# Designing a minibinder against the J domain of yeast Xdj1

This site on the J domain of the Saccharomyces cerevisiae DnaJ homolog Xdj1 posed a problem of mixed chemistry. Its largely helical surface placed aromatic and aliphatic side chains among acidic and basic ones, so a binder had to cover the greasy groups without stranding charges away from water or a partner.

Target sequence: GDRLYDVLGVTRDATVQEIKTAYRKLALKHHPDKYVDQDSKEVNEIKFKEITAAYEILSDPEKKSHYDLYGDD

Starting minibinder, 89 residues: SELERELMLLIPALPEEAQKGILKLVARAGNEDDAEKVRKIAKEEAGKYDEDDAELFLIIFKVLYRATGGSPKKGVQLMARLYREIEAQ

Predicted structure:
């Protein structure tokens, strides 16, 4: 499955550095501390948590290898 | 803690130069109790980096400040501890 790569907007063959760069860009865009409006904070917090969860898996070599092999199992 | 786990992922997303800026912030503000002065020092340190890196640096500082109950001294010290943990990996 490509789901976590799609969350970060990168392809399956992305390097570790490309994955990190994608996470940085999305974190800057979606971090809830960038928004004053409560509705905007809530929407972006959901997205920020999603990108962070994907990055936690894809930035760790063991977790990434497991995901690449088994997908969302 | 969830905030510390989040920071362990955010700090390495900074370029190495900006990560080292954490140590410079600690040297300048690690014993300072005045929240406004620490905030000003953090902005000065962040200003050494391009706009995106400076913004991420300051987001990280704000999360650390919040995680320590609004104590600027504890926030800067926690930032330094997390950076050392990242370096040890």
């Amino acid at each position: 499955g490509d789901r976590l790569y799609d969350v970060l907007g990168v392809t399956r063959d992305a390097t570790v550095q490309e994955i990190k760069t994608a996470y940085r860009k999305l974190a800057l865009k979606h971090h809830p501390d960038k928004y004053v409006d409560q509705d905007s904070k809530e929407v972006n917090e959901i997205k920020f948590k999603e990108i962070t969860a994907a990055y936690e898996i894809l930035s760790d070599p063991e977790k990434k290898s497991h995901y690449d092999l088994y997908g969302d199992d | 803690s969830e905030l510390e786990r989040e920071l362990m992922l955010l700090i390495p997303a900074l370029p190495e130069e900006a990560q080292k800026g954490i140590l410079k912030l600690v040297a300048r503000a690690g014993n300072e109790d005045d929240a406004e002065k620490v905030r000003k020092i953090a902005k000065e340190e962040a200003g050494k980096y391009d706009e995106d890196d400076a913004e991420l640096f300051l987001i990280i500082f704000k999360v650390l400040y919040r995680a320590t109950g609004g104590s600027p001294k504890k926030g800067v010290q926690l930032m330094a501890r997390l950076y050392r943990e990242i370096e040890a990996q």

All structures and binding effects here were predicted by a model, and experiments might show something different.

The binder met the target with helices 1 and 4. Helix 1 lay against target Tyr23, Phe48, Tyr55 and Glu56, while helix 4 faced target Leu28, His31, Asp33 and Lys34. Every substitution was in the binder, and each mutant was built from, and compared with, the best design so far.

## Helix 4 and the target stretch from Leu28 to Lys34

Ala13Tyr with Ile59Tyr ranked far lower than the start. On helix 1, Ala13 had made a backbone hydrogen bond to target Arg24, and on helix 4, Ile59 had rested against target His31 and Lys34. The mutant could not be placed reliably on the target. Crowding by a new ring was plausible, but neither tyrosine could be singled out.

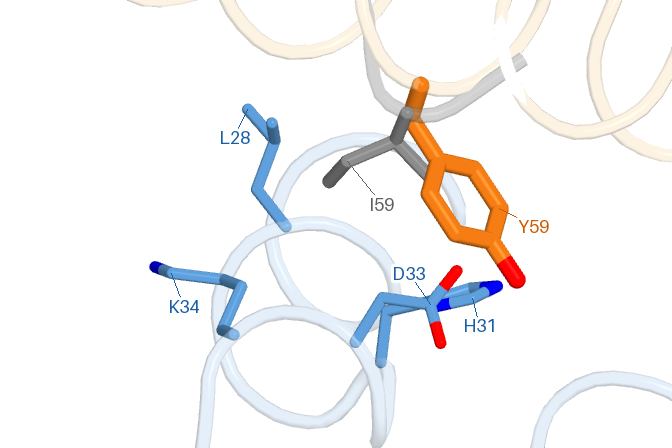
Ile59Tyr laid onto the earlier design's pose near target Leu28, His31, Asp33 and Lys34, with the old side chain gray, the new one orange and target residues blue. In every panel, a dashed line is a polar contact in that particular model; some don't hold up in repeat predictions, and the text doesn't count them.

Asp52Phe was predicted to weaken binding. The aspartate on helix 4 had touched target Leu28, and the ring reached target Arg24 and Lys25 as well. However, binder Glu55 lost its packing against target Lys34, and binder Leu56 came off target Leu28. The wider reach may not have repaid those losses, or the removal of an acid from basic surroundings.

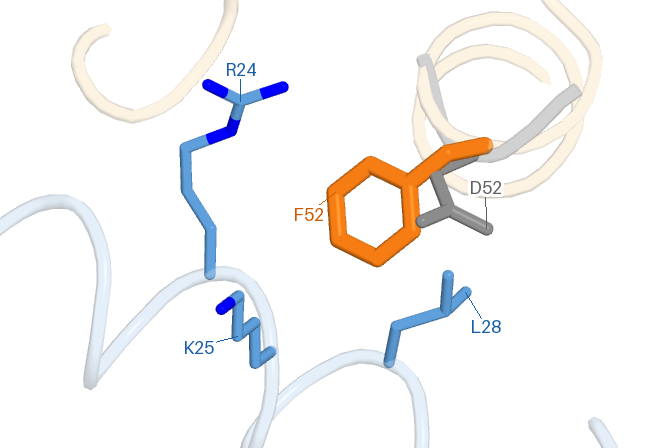
Asp52Phe beside target Arg24, Lys25 and Leu28.

Glu55Met left predicted affinity about the same and was not kept. At this helix 4 position, methionine preserved the packing against target Leu28 and Lys34 but gave up the salt bridge to that lysine. Exposed ion pairs compete with water, so this one may have added little beyond what a nonpolar chain could supply.

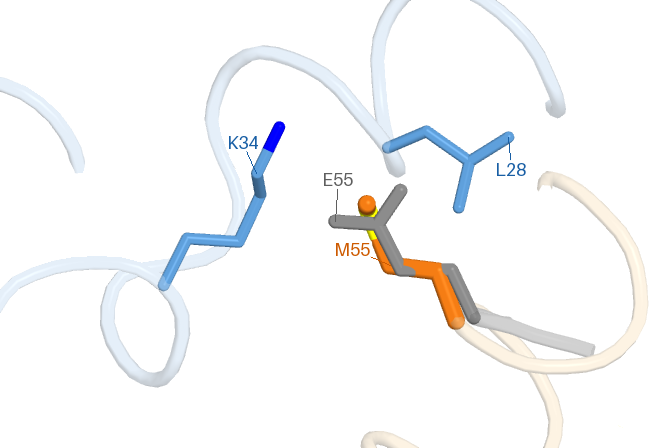
Glu55Met with target Leu28 and Lys34.

With Asp52Tyr, predicted affinity fell. Both side chains lay against target Leu28, so the contacts did not explain the drop. That both neutral aromatics did worse than aspartate suggested a preference for negative charge near target Arg24 and Lys25, or a dislike of bulky rings.

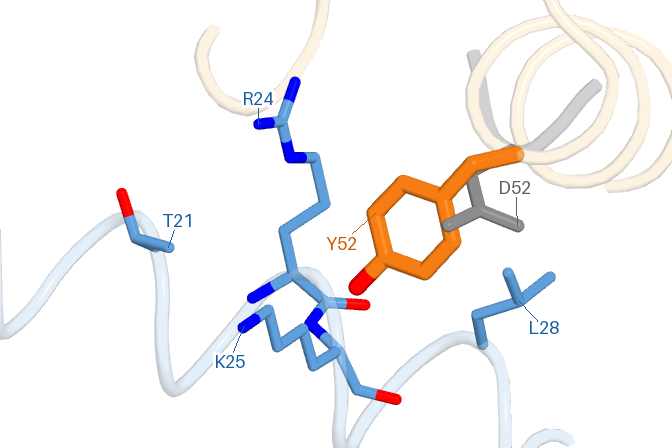
Asp52Tyr near target Thr21, Arg24, Lys25 and Leu28.

Ile59Asp and Lys62His, both on helix 4, were together predicted to destabilize the complex severely. Ile59 had covered target His31 and Lys34, whereas Lys62 had only grazed target Asp33. No dependable bound arrangement emerged for the mutant. Putting a strongly hydrated carboxylate in a packing position was a likely cost, although the histidine could also have contributed.

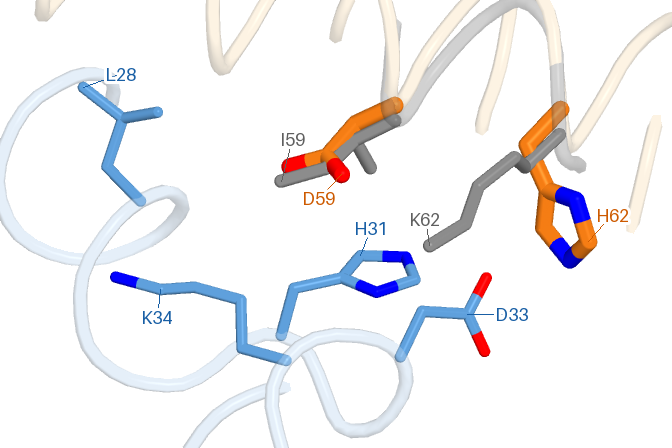
Ile59Asp and Lys62His laid onto the earlier design's pose, with target Leu28, His31, Asp33 and Lys34.

## Helix 1 and the target's aromatic side chains

Leu10Lys ranked far lower. The leucine had nestled against target Tyr23 and Phe48, and with lysine there the model found no convincing way to seat the binder. This single substitution pointed to position 10 as a hydrophobic anchor, probably because burying a charged amine without an acidic partner is costly.

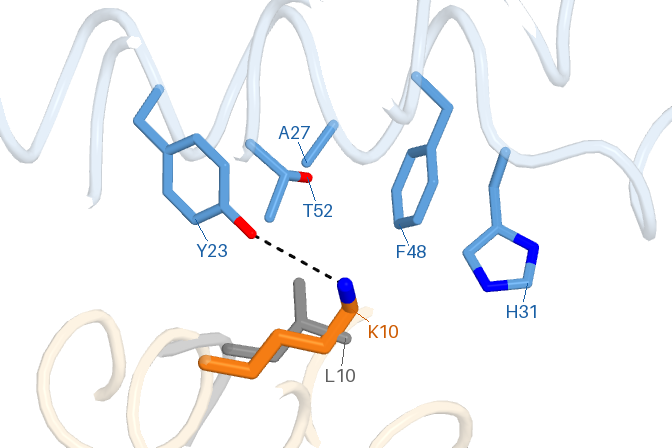
Leu10Lys among target Tyr23, Ala27, His31, Phe48 and Thr52.

Combining Arg5Asn with Ala13Lys made predicted affinity fall sharply. Arg5 had leaned on target Glu56 and formed a salt bridge with it, while Ala13 had supplied the backbone hydrogen bond to target Arg24. The mutant's placement was too uncertain to read. Losing the ion pair could have hurt, as could bringing a lysine close to target Lys20 and Arg24.

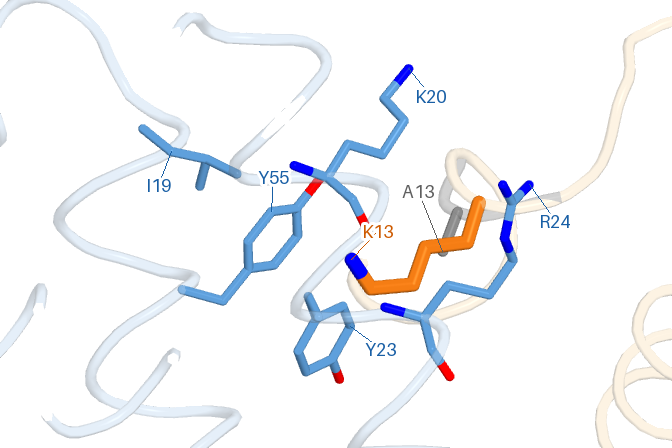
Ala13Lys laid onto the earlier design's pose, near target Lys20, Tyr23, Arg24 and Tyr55.

Glu2Met with Leu64Ala was predicted to strengthen binding greatly, and this mutant replaced the start as the best design so far. Glu2 on helix 1 had only brushed target Lys49, and methionine made no lasting contact. Position 64 on helix 4 had no consistent target partner before or after, and binder Leu56 lost its packing against target Leu28. These contacts did not account for the gain. A shift in how the helices settled was possible, but neither substitution could be credited alone.

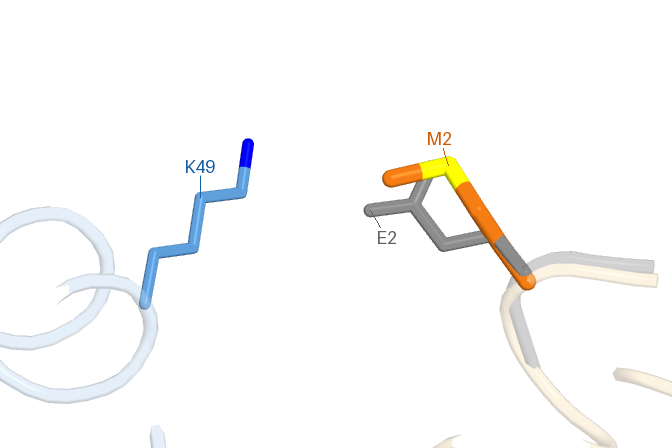
Glu2Met with target Lys49.

Leu9Trp plus Ala13Trp ranked far below this new best design. Leu9 had sat against target Tyr55 and Glu56, a helical turn from the backbone hydrogen bond between Ala13 and target Arg24. The double mutant gave no trustworthy bound structure. Two indole rings may have been more than this face of helix 1 could accommodate, though either might have been enough.

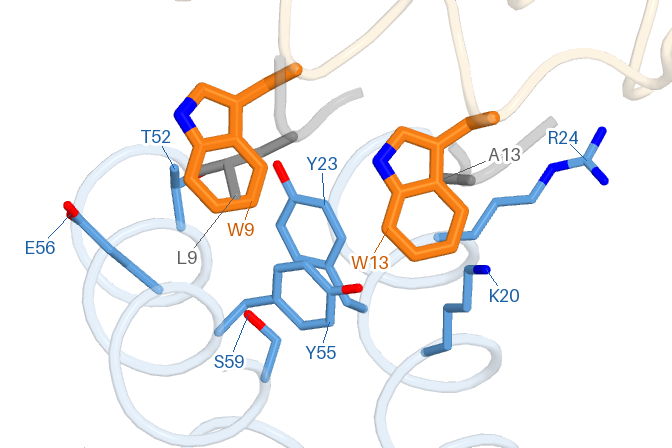
Leu9Trp and Ala13Trp facing target Lys20, Tyr23, Arg24, Thr52, Tyr55 and Glu56.

Glu6Met was predicted to weaken binding considerably. In the best design so far, Glu6 hydrogen-bonded to target His31 and lay against target Phe48. Methionine kept the Phe48 contact and reached target Lys49, but lost the hydrogen bond. Elsewhere, binder Leu56 gained packing against target Arg24, while binder Glu55 lost its packing against target Lys34. Extra nonpolar contact was apparently a poor trade for a directed polar interaction.

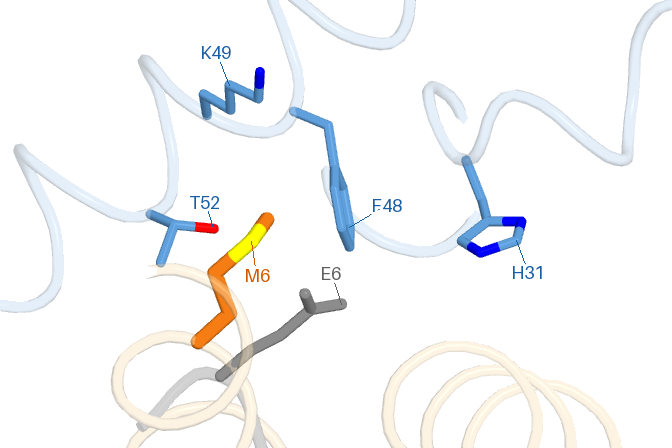
Glu6Met near target His31, Phe48, Lys49 and Thr52.

## The binder's charged side chains and their neighbours

Asp52Glu made no appreciable difference to the ranking, so aspartate stayed. Either acid rested against target Leu28. Tolerance of an extra methylene, after the losses with phenylalanine and tyrosine, fitted the idea that an acid suited this position and that its exact length mattered little.

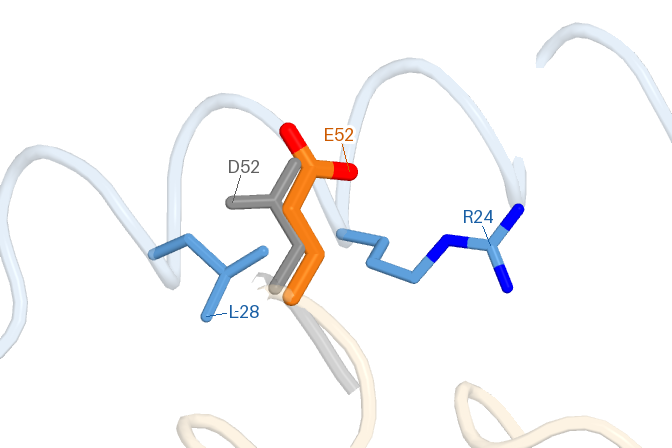
Asp52Glu beside target Arg24 and Leu28.

With Arg66Ala, predicted affinity fell steeply. The arginine had reached from helix 4 to form a salt bridge with target Asp33, while alanine held no persistent contact with the target. This ion pair therefore seemed much more valuable than the one made by binder Glu55, although that position had been tested with a replacement long enough to keep its packing.

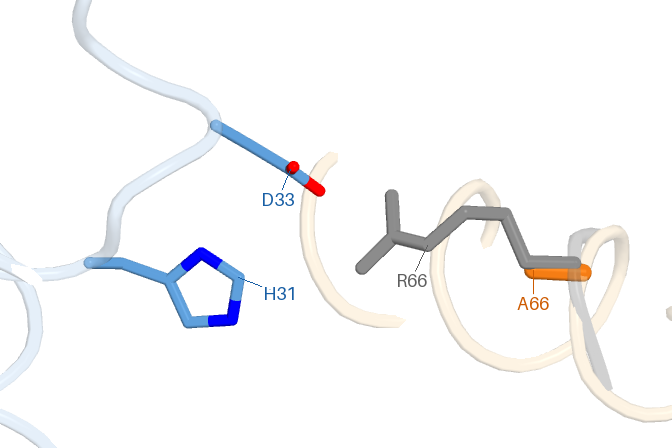
Arg66Ala opposite target His31 and Asp33.

Leu14Met together with Val63Tyr was predicted to destabilize the complex substantially. Position 14, in the loop after helix 1, only skimmed target Arg24 with either side chain. On helix 4, Val63 had lightly touched target His31 and Asp33, whereas tyrosine pressed against target His31 and Phe48. Binder Glu6 lost both its hydrogen bond and its packing with those same residues. The ring may thus have displaced Glu6, although it was never tested alone.

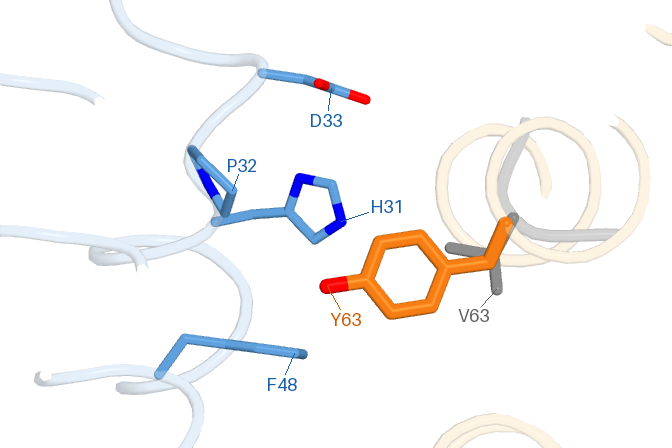
Val63Tyr with target His31, Pro32, Asp33 and Phe48.

Glu6Trp ranked far lower. The indole spread over target Phe48, Lys49 and Thr52, and binder Met2, Leu56 and Ile59 gained packing against target Lys49, Arg24 and Leu28, respectively. However, the hydrogen bond to target His31 disappeared, as did the salt bridge from binder Arg66 to target Asp33 and the packing of binder Glu55 against target Lys34. As with methionine here, broader contact seemed unable to replace specific polar pairing.

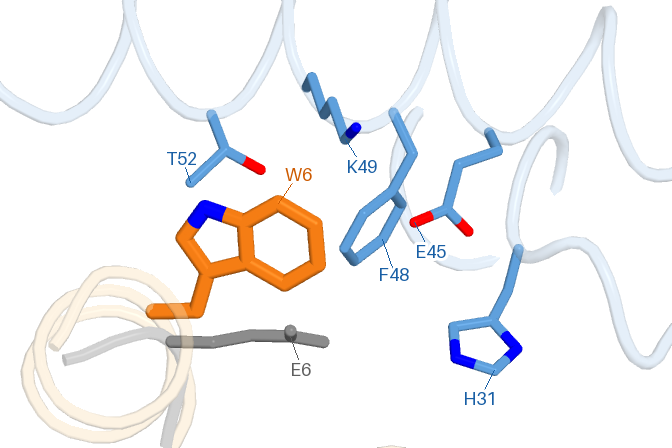
Glu6Trp among target His31, Glu45, Phe48, Lys49 and Thr52.

## Target Arg24 and the periphery of the interface

Ala13Leu was predicted to stabilize the complex and was carried forward into the best design so far. At the end of helix 1, leucine kept the backbone hydrogen bond to target Arg24 and added packing against target Lys20, Tyr23 and Arg24. Lysine and arginine have long hydrocarbon stems, which together with the tyrosine ring probably offered a nonpolar ledge. The gain came even though binder Leu9 lost its packing against target Glu56 and binder Leu10 eased away from target Tyr23. The earlier double mutants had therefore been no proof that position 13 needed to stay small.

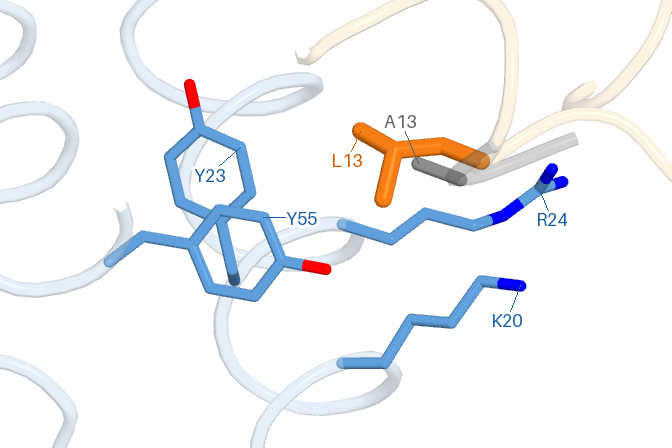
Ala13Leu with target Lys20, Tyr23, Arg24 and Tyr55.

Pro15Ser ranked about level with that design and was not adopted. Both proline and serine made only glancing contact with target Arg24 from the loop after helix 1. Proline restricts the backbone more than serine does, but that rigidity appeared to matter little here.

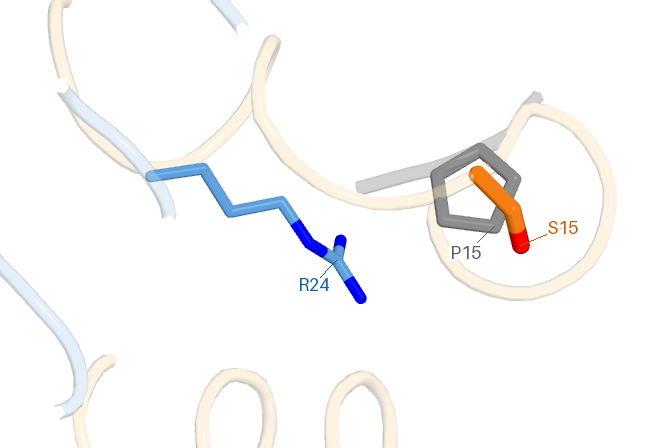
Pro15Ser near target Arg24.

After Arg39Lys, predicted affinity was essentially unchanged, and arginine was retained. This position lay on helix 3, where neither residue engaged the target in a sustained way. A neutral result was reasonable for a charge-preserving exchange away from the interface.

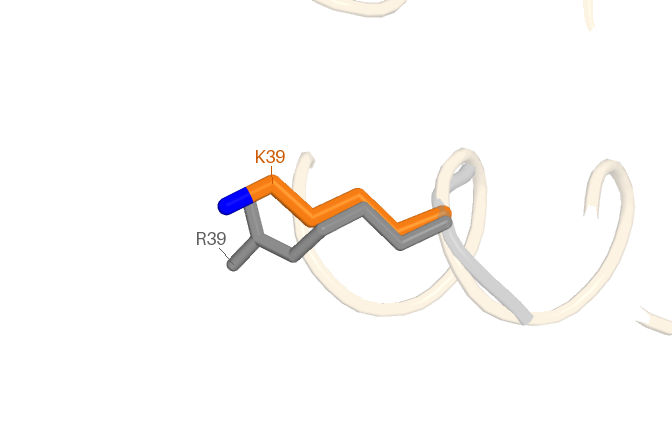
Arg39Lys, with no target residue close enough to be drawn.

Leu10Tyr paired with Leu56Glu was predicted to weaken binding greatly. Leu10 on helix 1 had by then only grazed target Tyr23 and His31, and tyrosine settled against target Ala27 and His31. Leu56 on helix 4 had lightly touched target Arg24 and Leu28, whereas glutamate lay along that arginine and formed a salt bridge with it. Meanwhile, binder Leu13 lost its backbone hydrogen bond to the same arginine. The acid may have drawn target Arg24 away, or the tyrosine may have shifted helix 1, and the pair left that unresolved.

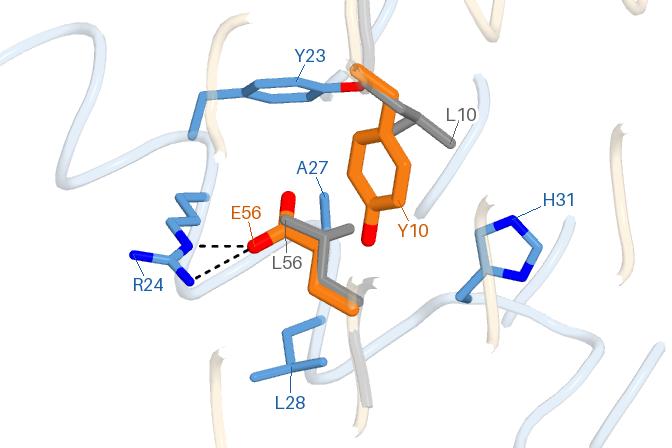
Leu10Tyr and Leu56Glu with target Tyr23, Arg24, Ala27, Leu28 and His31.

## The interface as a whole

The best design overall carried Glu2Met, Ala13Leu and Leu64Ala. It ranked far higher than the start, and its interface was predicted with confidence.

Final sequence: SMLERELMLLIPLLPEEAQKGILKLVARAGNEDDAEKVRKIAKEEAGKYDEDDAELFLIIFKVAYRATGGSPKKGVQLMARLYREIEAQ

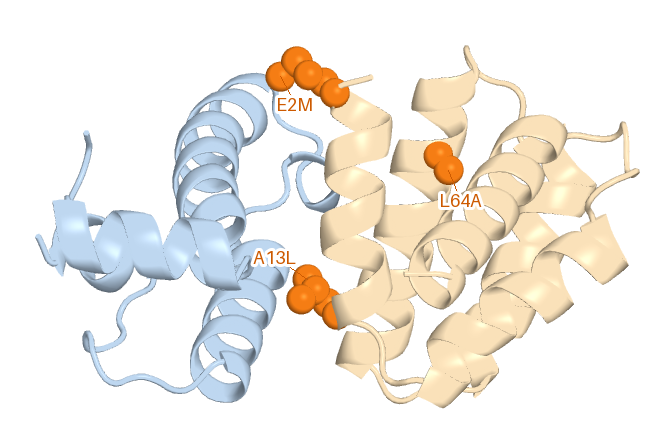
The whole final complex, with the target pale blue, the binder pale orange and the side chains that differ from the start as orange spheres.

The predictions favored aliphatic packing framed by specific polar contacts. On helix 1, that meant leucine at position 13 against target Lys20, Tyr23 and Arg24, and leucine over lysine at position 10, with backbone hydrogen bonds from binder Pro12 and Leu13 to target Lys20 and Arg24. Binder Leu9 on target Tyr55 and binder Ile59 on target His31 and Lys34 also looked worth keeping, though they were changed only in double mutants. Binder Met2 and Ala64 were favored as a pair, for unclear reasons.

Among the binder's polar residues, the strongest predicted preferences were for Glu6 facing target His31 and Arg66 facing target Asp33. Position 52 accepted either acid beside target Leu28, and position 55 accepted glutamate or methionine. Binder Asp53 formed a salt bridge with target Arg24 in the final model but was never varied.

The predictions argued against aromatic rings at binder position 52, positive charge at position 10, and, more tentatively, bulky rings at positions 9, 10, 13, 59 and 63. Added contact was favored where it preserved the hydrogen bonds to target Arg24 and His31 and the salt bridge to target Asp33, and disfavored where it cost any of them.